# Side-chain swaps in a minibinder for NADPH-dependent F420 reductase

The target is NADPH-dependent F420 reductase from Mycobacterium.

Target sequence: MHNPDDPKYASLGTVESNESAAAASDVVVLCTPWQGTHQAVQSCGDLSGKVVIDCTNPLTPDFTALEVGLTTSGAEQVAVWASGARVCKAMNQIGAPMMDAPQLPGTPVMFVCGDDDDAKSVTAALVTELGFEAVDAGELRLARLLEPYALLWIHLALRRGFGTNFGFGLLRGQS

Starting binder sequence: MIQVVIIADSSLTDEELEELIEELRKKYPSTPVSYVKDEKNGGVVIFVFEGLVKPVLKKVKPI

Co-folded model of the target and the binder:
Amino acid sequence: MHNPDDPKYASLGTVESNESAAAASDVVVLCTPWQGTHQAVQSCGDLSGKVVIDCTNPLTPDFTALEVGLTTSGAEQVAVWASGARVCKAMNQIGAPMMDAPQLPGTPVMFVCGDDDDAKSVTAALVTELGFEAVDAGELRLARLLEPYALLWIHLALRRGFGTNFGFGLLRGQS
Amino acid sequence: MIQVVIIADSSLTDEELEELIEELRKKYPSTPVSYVKDEKNGGVVIFVFEGLVKPVLKKVKPI
Repeated sequence: MHNPDDPKYASLGTVESNESAAAASDVVVLCTPWQGTHQAVQSCGDLSGKVVIDCTNPLTPDFTALEVGLTTSGAEQVAVWASGARVCKAMNQIGAPMMDAPQLPGTPVMFVCGDDDDAKSVTAALVTELGFEAVDAGELRLARLLEPYALLWIHLALRRGFGTNFGFGLLRGQS
Repeated sequence: MIQVVIIADSSLTDEELEELIEELRKKYPSTPVSYVKDEKNGGVVIFVFEGLVKPVLKKVKPI
């Protein structure tokens, strides 16, 4: 419950839909199952100019495969559906249990890709706040790599007995 | 502070969402958080400020 007289809640007092919520925000994070993502994007209304972080994975319902890939990606489809939005791909690459205070002996990496540098900077700041090492992987079309990369984590977690308490690190040599 | 909206799956029940909101309000009593369930369009929206993105993603991310 919120206090409608608190300035922090002023914009929330008019929110009755996904469209109103998206309009009132600085950043929209898409965190739906793939099968519901197109409808979720449509429900947000006009996303032109908005930073949209695509946290989805374009998975089959049993989480064993990608429904799209190779010559396109889920993030690129989100960018088509959210015409004019500044779409970044991030937050999809490690399981939900690792999203809050991952207890790992190193900092897991989280790649960010997108076509707008300012949107990537905002996304990278949020990724860093989540506890990851944010690494810019390039343009939005690199989601074609990041989505199968995320499926590898999912495969290890669900099919190879790893459970969810793991992540990948980026080890660099001396330059 | 960045105001973040998380669009989550409509299959989350009101019970699950109320538990999340109650838990967040206990842990972060000074930070506003709420949700809207857009039943017509099938989406759930969870309003957060930057500092609450972590616990919300942990709860609502499909995997």

All structures and binding outcomes here are computed predictions, not measurements.

## 1. D9->E

Binder D9, on the first strand, rests against target P33. Is the D9->E variant predicted to strengthen or weaken binding?

Result: Predicted to weaken it, so the starting design remains the current lead. E9 still touches target P33, and the backbone of binder V33 gains a hydrogen bond to target Y9. The contacts do not explain why the longer acid fares worse.

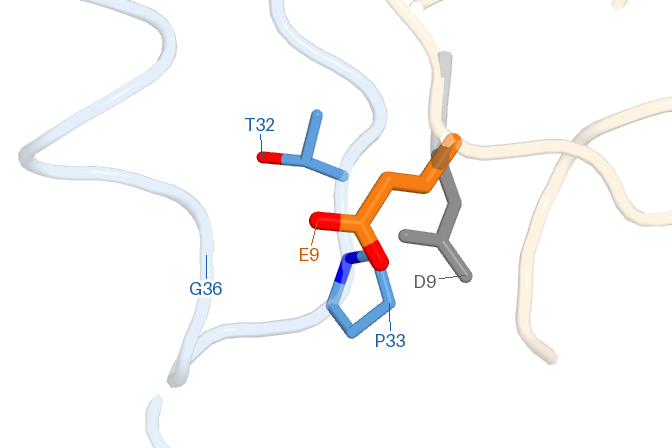
D9->E, with the old side chain in gray, the new one in orange, and target T32, P33 and G36 in blue. Each close-up shows one of several predicted models, with close polar atoms joined by dashes; only those that persist from model to model count as bonds in the text.

## 2. V5->L

Binder V5, on the first strand, touches target A21 and S25 and forms backbone hydrogen bonds with target V27 and V29. Is predicted binding tighter or looser after V5->L?

Result: Looser. L5 keeps the backbone pairing and touches target A21, A22 and V28, but binder I7 loses contact with target L30. The larger leucine may disturb how the paired strands sit together.

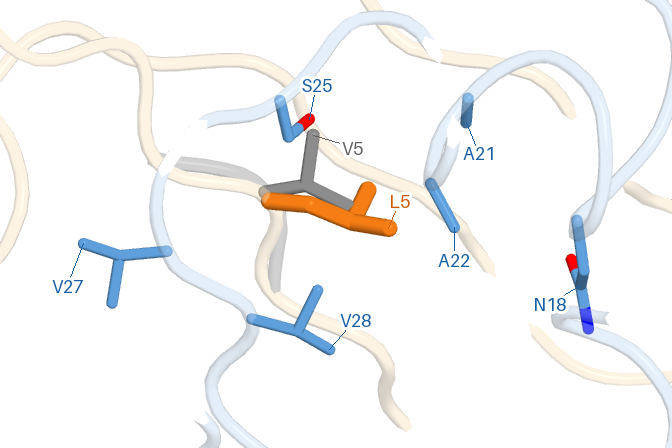
V5->L among target A21, A22, S25 and V28.

## 3. V5->A/E50->Y/K61->Q

Binder V5 lies against target A21 and S25, while E50, on the binder's second helix, has no lasting partner. K61, in the binder's tail, touches target C31, C55, A96 and M99 and hydrogen-bonds to the backbone of target M91 and I94. What happens to predicted affinity with all three swaps?

Result: It falls. A5 keeps only the backbone pairing, and Q61 retains only target C31, M99 and the bond to M91. Y50 reaches target L126 and E129 and bonds to the backbone of A125. The losses at binder positions 5 and 61 may outweigh that gain, though no swap can be blamed individually.

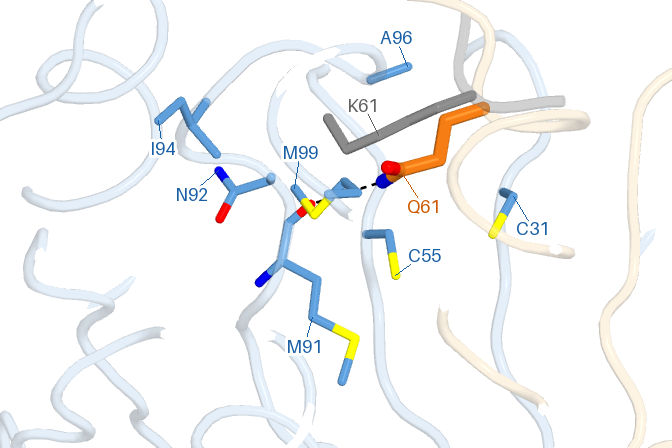
K61->Q among target C31, C55, M91, I94, A96 and M99.

## 4. K61->R

Binder K61 runs past target C31, C55, A96 and M99 to hydrogen-bond with the backbone of M91 and I94. What is the predicted binding outcome of K61->R?

Result: A large reduction. R61 has the same partners, but binder V36 loses target V15 and binder P62 loses target C31. Positive charge alone is evidently not enough. The site may suit the reach and compact tip of lysine, a combination that both arginine and glutamine lack.

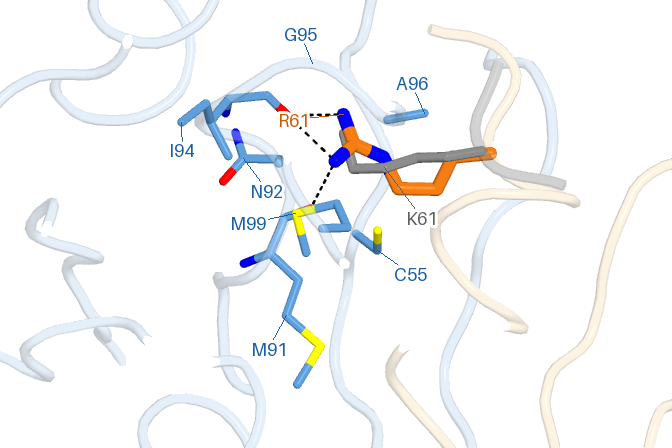
K61->R among target C55, M91, I94, A96 and M99.

## 5. I7->T/D38->H/K58->E

Binder I7, on the first strand, sits against target V28, L30 and C44. Binder D38, on the second strand, touches target S17 and bonds to the backbone of N18. Binder K58, on the second helix, meets target P97 and D100. Is this variant predicted to bind more strongly than the current lead?

Result: No, more weakly. T7 keeps its backbone pairing, touches target L30 and A40 and adds a bond to the backbone of C31, but gives up V28 and C44. H38 has no stable partner, and E58 puts a negative charge near target D100. Lost contacts and repulsion could each contribute.

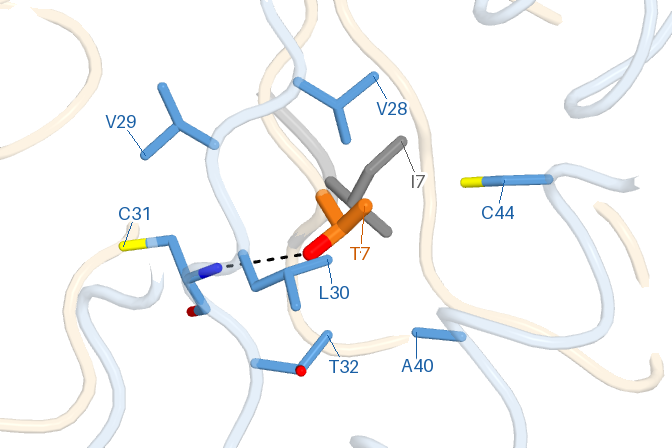
I7->T beside target V28, L30, C31, A40 and C44.

## 6. V4->L/D9->N/K58->A

Binder V4, on the first strand, only grazes target V27 and V29. Binder D9 touches target P33, and binder K58 touches target P97 and D100. Claim: this variant is predicted to bind better than the current lead. Agree or disagree?

Result: Disagree; it is predicted to bind worse. L4 settles against target V27 and L126, N9 stays on target P33, and A58 keeps only target D100. Removing charge at binder position 9 or 58 may be costly, but the combined swaps leave the cause open.

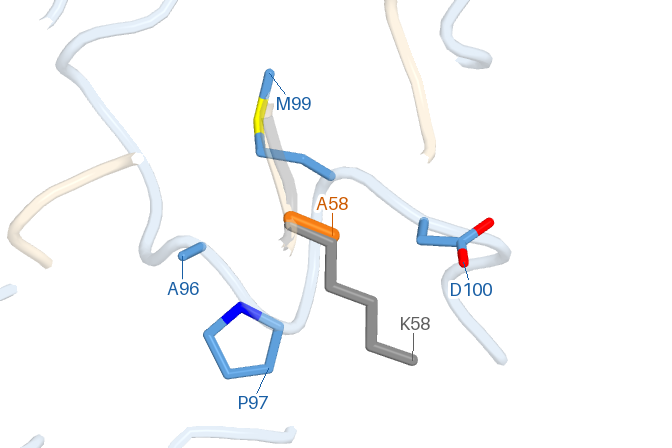
K58->A near target P97, M99 and D100.

## 7. V45->A

Binder V45, on the third strand, makes no sustained contact with the target. Is V45->A predicted to strengthen or weaken binding?

Result: Predicted to strengthen it, and this variant becomes the current lead. A45 brushes target N18 and A21. Binder E50 now meets target E129, while binder N41 loses target S43. The smaller side chain may let the strand settle closer to the target helix.

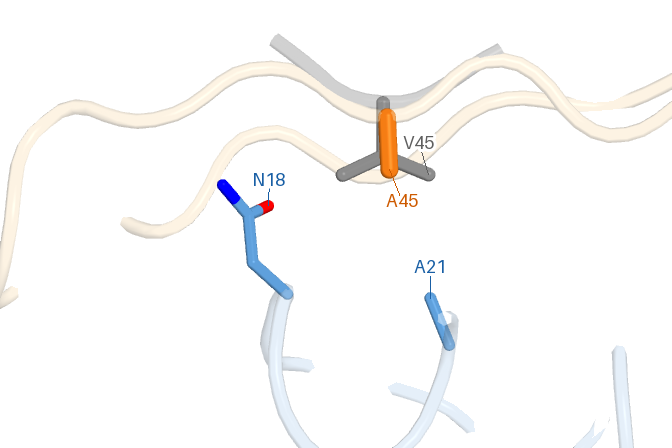
V45->A facing target N18 and A21.

## 8. Q3->N

In the current lead, binder Q3 on the first strand touches target L12, hydrogen-bonds to S25 and pairs its backbone with D26 and V27. Is predicted binding tighter or looser after Q3->N?

Result: Neither, really, so Q3 stays. N3 keeps the pairing, touches target S25 and bonds to the backbone of A24 and D26. The backbone probably matters more here than the length of the side chain.

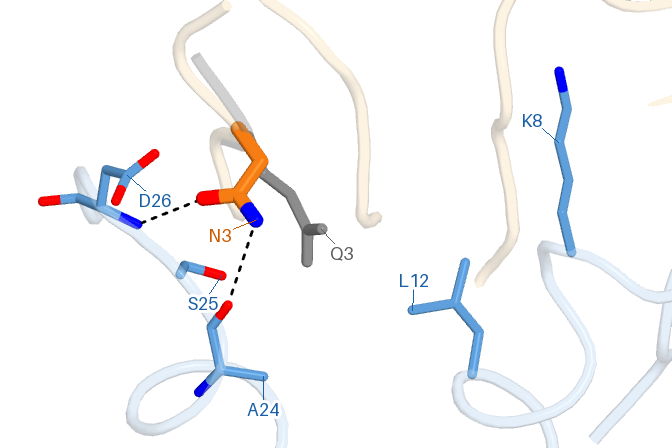
Q3->N near target L12, A24, S25 and D26.

## 9. P55->D

Binder P55, in the second helix, makes only glancing contact with target D100. What happens to predicted affinity when P55->D is introduced?

Result: It rises, and D55 joins A45 in the current lead. D55 sits near the like charge of target D100. Binder Q3 gains contact with target S25, while binder K54 and K58 lose target L130 and P97, respectively. These contacts do not explain the gain. One possibility is that the helix benefits from losing a proline, which cannot donate a backbone hydrogen bond.

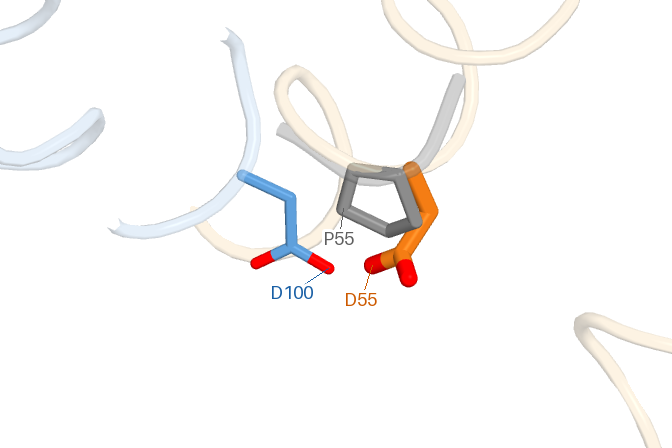
P55->D beside target D100.

## 10. K54->A

Binder K54, also in the second helix, leans on target D100. What is the predicted binding outcome of K54->A?

Result: No meaningful shift, and K54 stays. A54 still touches target D100, while binder I2 loses target V27. The positive charge appears dispensable despite the nearby acid.

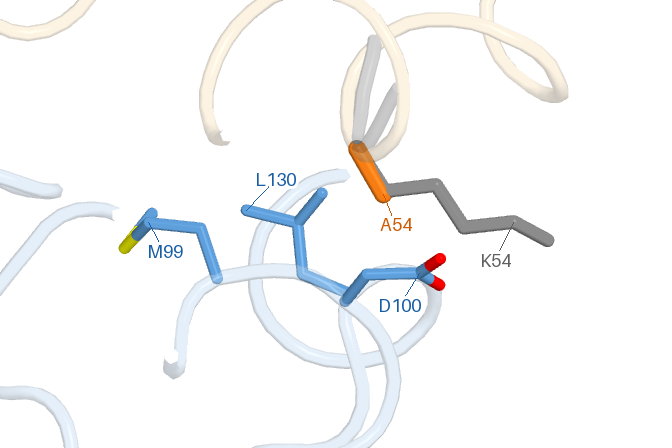
K54->A near target M99, D100 and L130.

## 11. G51->S

Binder G51, in the same helix, just reaches target E129. Is G51->S predicted to give a stronger binder than the current lead?

Result: No, an equivalent one, and the swap is not kept. Binder I2 and F47 lose target V27 and L12, respectively. S51 still only skims target E129, so its hydroxyl seems to add little.

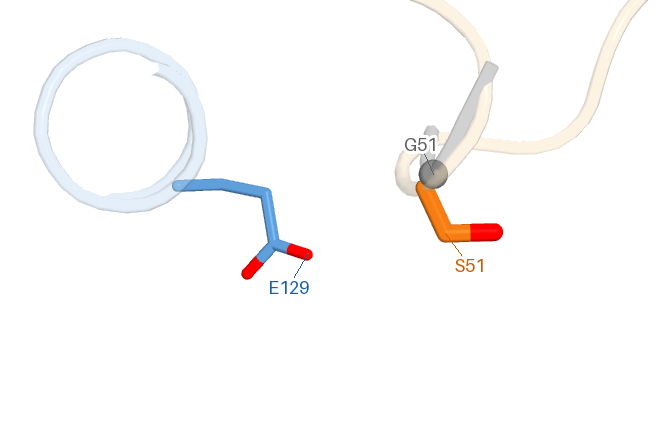
G51->S beside target E129.

## 12. I2->L

Binder I2, in the loop before the first strand, touches target V27. Claim: I2->L is predicted to bind better than the current lead. Agree or disagree?

Result: Disagree; predicted binding is about equal, and I2 stays. L2 touches target D26 instead, which suggests that the contact with V27 matters little.

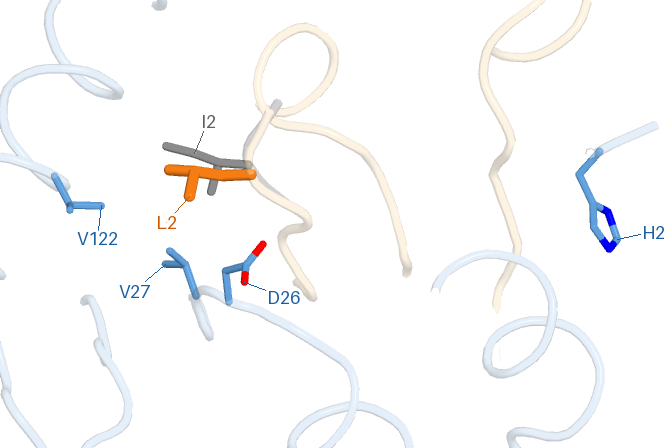
I2->L near target D26 and V27.

## 13. S34->L/G43->L/F47->Y

Binder S34, on the second strand, hydrogen-bonds to the backbone of target L12. On the third strand, binder G43 grazes target N18, and binder F47 lies against target L12, V15 and A21. Is this variant predicted to strengthen or weaken binding?

Result: Predicted to strengthen it, and all three swaps enter the current lead. L34 meets target Y9 and V15, and L43 reaches target Q39 and A40. Y47 touches target L12, A24 and S25 and hydrogen-bonds to the backbone of A24. Binder V5 and I7 also gain target A22 and A40, respectively, though some other contacts lapse. Broader nonpolar contact and the tyrosine hydroxyl may both help, but their shares cannot be separated.

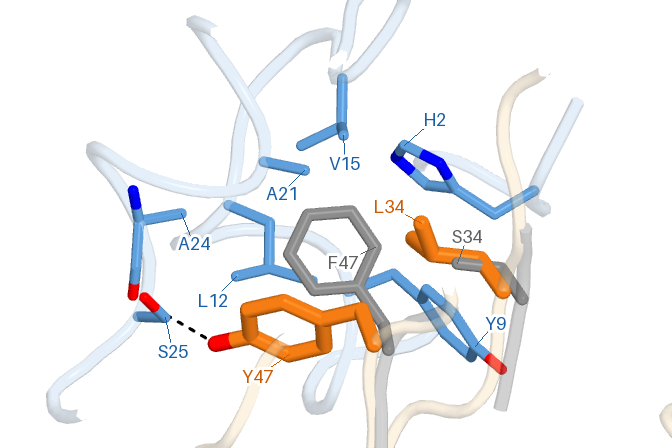
S34->L/F47->Y among target Y9, L12, V15, A24 and S25.

## 14. K54->H

Binder K54 still rests against target D100. Is predicted binding tighter or looser after K54->H?

Result: Neither, really, and the current lead stands. H54 keeps the same contact. Lysine, alanine and histidine all serve, so this position appears tolerant.

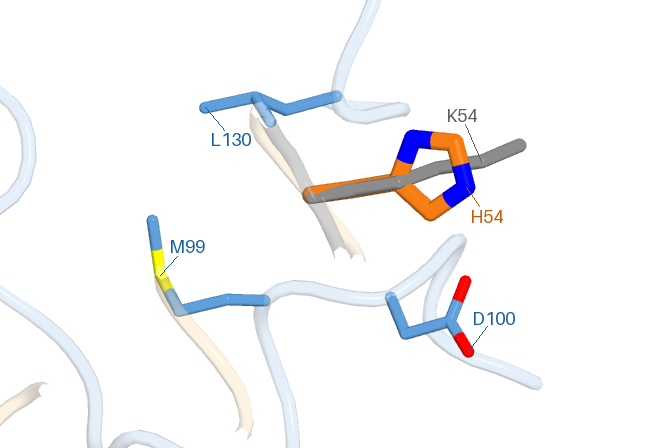
K54->H near target M99, D100 and L130.

## 15. P62->A

Binder P62, in the tail, lies along target C31, T32 and P33. What happens to predicted affinity with P62->A?

Result: It holds steady, and P62 stays. A62 touches only target P33, suggesting that the ring's extra contacts contribute little.

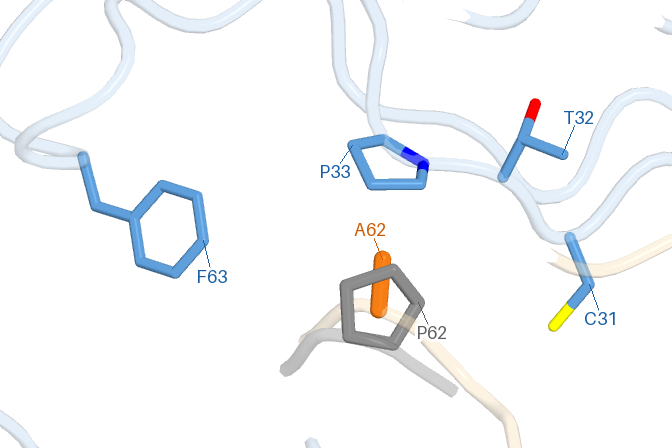
P62->A beside target C31, T32 and P33.

## 16. Q3->M/I6->V/E50->H

Binder Q3 now holds target D26 and V27 through its backbone alone. Binder I6, on the same strand, touches target V29, and binder E50 touches target L126. What is the predicted binding outcome of these swaps?

Result: No meaningful shift, and none is kept. M3 preserves the backbone bonds, V6 only brushes target V29 and C31, and H50 keeps target L126 while adding a hydrogen bond to E129. Binder L57 loses target L130. The gains and losses may cancel, or each may be small.

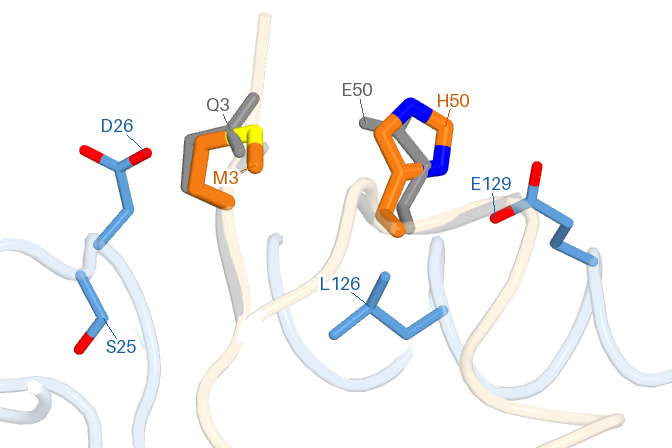
Q3->M/E50->H with target S25, D26, L126 and E129.

## 17. Q3->E

Binder Q3 pairs its backbone with target D26 and V27. Is Q3->E predicted to give a stronger binder than the current lead?

Result: No, an equivalent one, so Q3 stays. Binder E50 comes near the like charge of target E129, and binder P32 loses target K8. E3 keeps the backbone bonds, as asparagine and methionine do, which probably explains the tolerance.

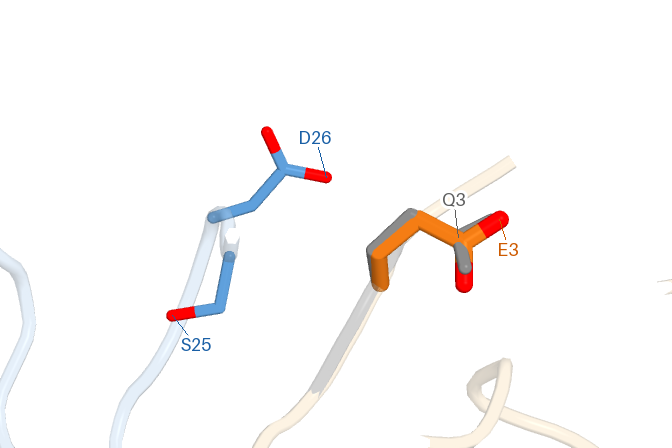
Q3->E beside target S25 and D26.

## The best design

The best design carries S34->L/G43->L/V45->A/F47->Y/P55->D. It is predicted to bind far better than the starting design, and its interface is modelled with confidence.

Final binder sequence: MIQVVIIADSSLTDEELEELIEELRKKYPSTPVLYVKDEKNGLVAIYVFEGLVKDVLKKVKPI

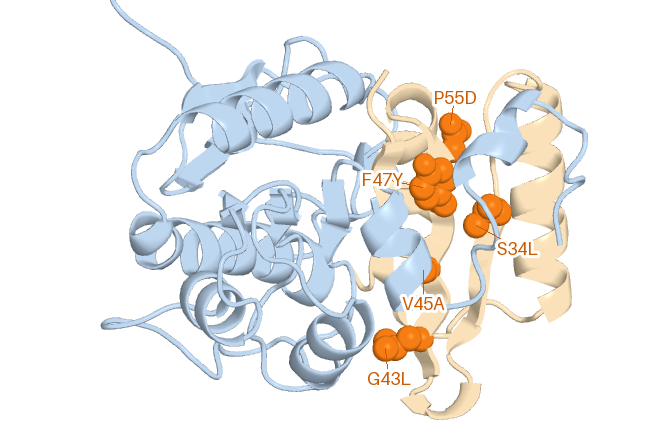
The final complex, with the target in pale blue, the binder in pale orange, and side chains that differ from the start as orange spheres.

## What this target wants from a binder

The predictions favor a first strand whose positions 3, 5 and 7 pair, backbone to backbone, with target D26, V27, V29 and C31. They favor keeping the branched, nonpolar V5 and I7, along with the short acid D9. Leucine at binder position 5 and glutamate at 9 each weaken predicted binding, while the evidence for I7 comes only from combined swaps.

In the binder's tail, the predictions favor lysine at 61, bonded to the backbone of target M91 and I94. Arginine there is the clearest swap to avoid. Binder K58 forms a salt bridge with target D100 in the final model, and both variants that replace it fare worse, though each includes other swaps. Nonpolar binder L57 meets target C31, M99 and L130, and binder I63 meets target F63, I154 and L158, but neither is tested by a swap.

On the binder's other strands, the predictions favor a small alanine at 45 and, as a set, leucines at 34 and 43 with tyrosine at 47. In the second helix, they prefer aspartate to proline at 55 despite the nearby target acid. The single swaps tried at binder positions 2, 3, 51, 54 and 62 leave predicted binding about the same, even where the contacts change.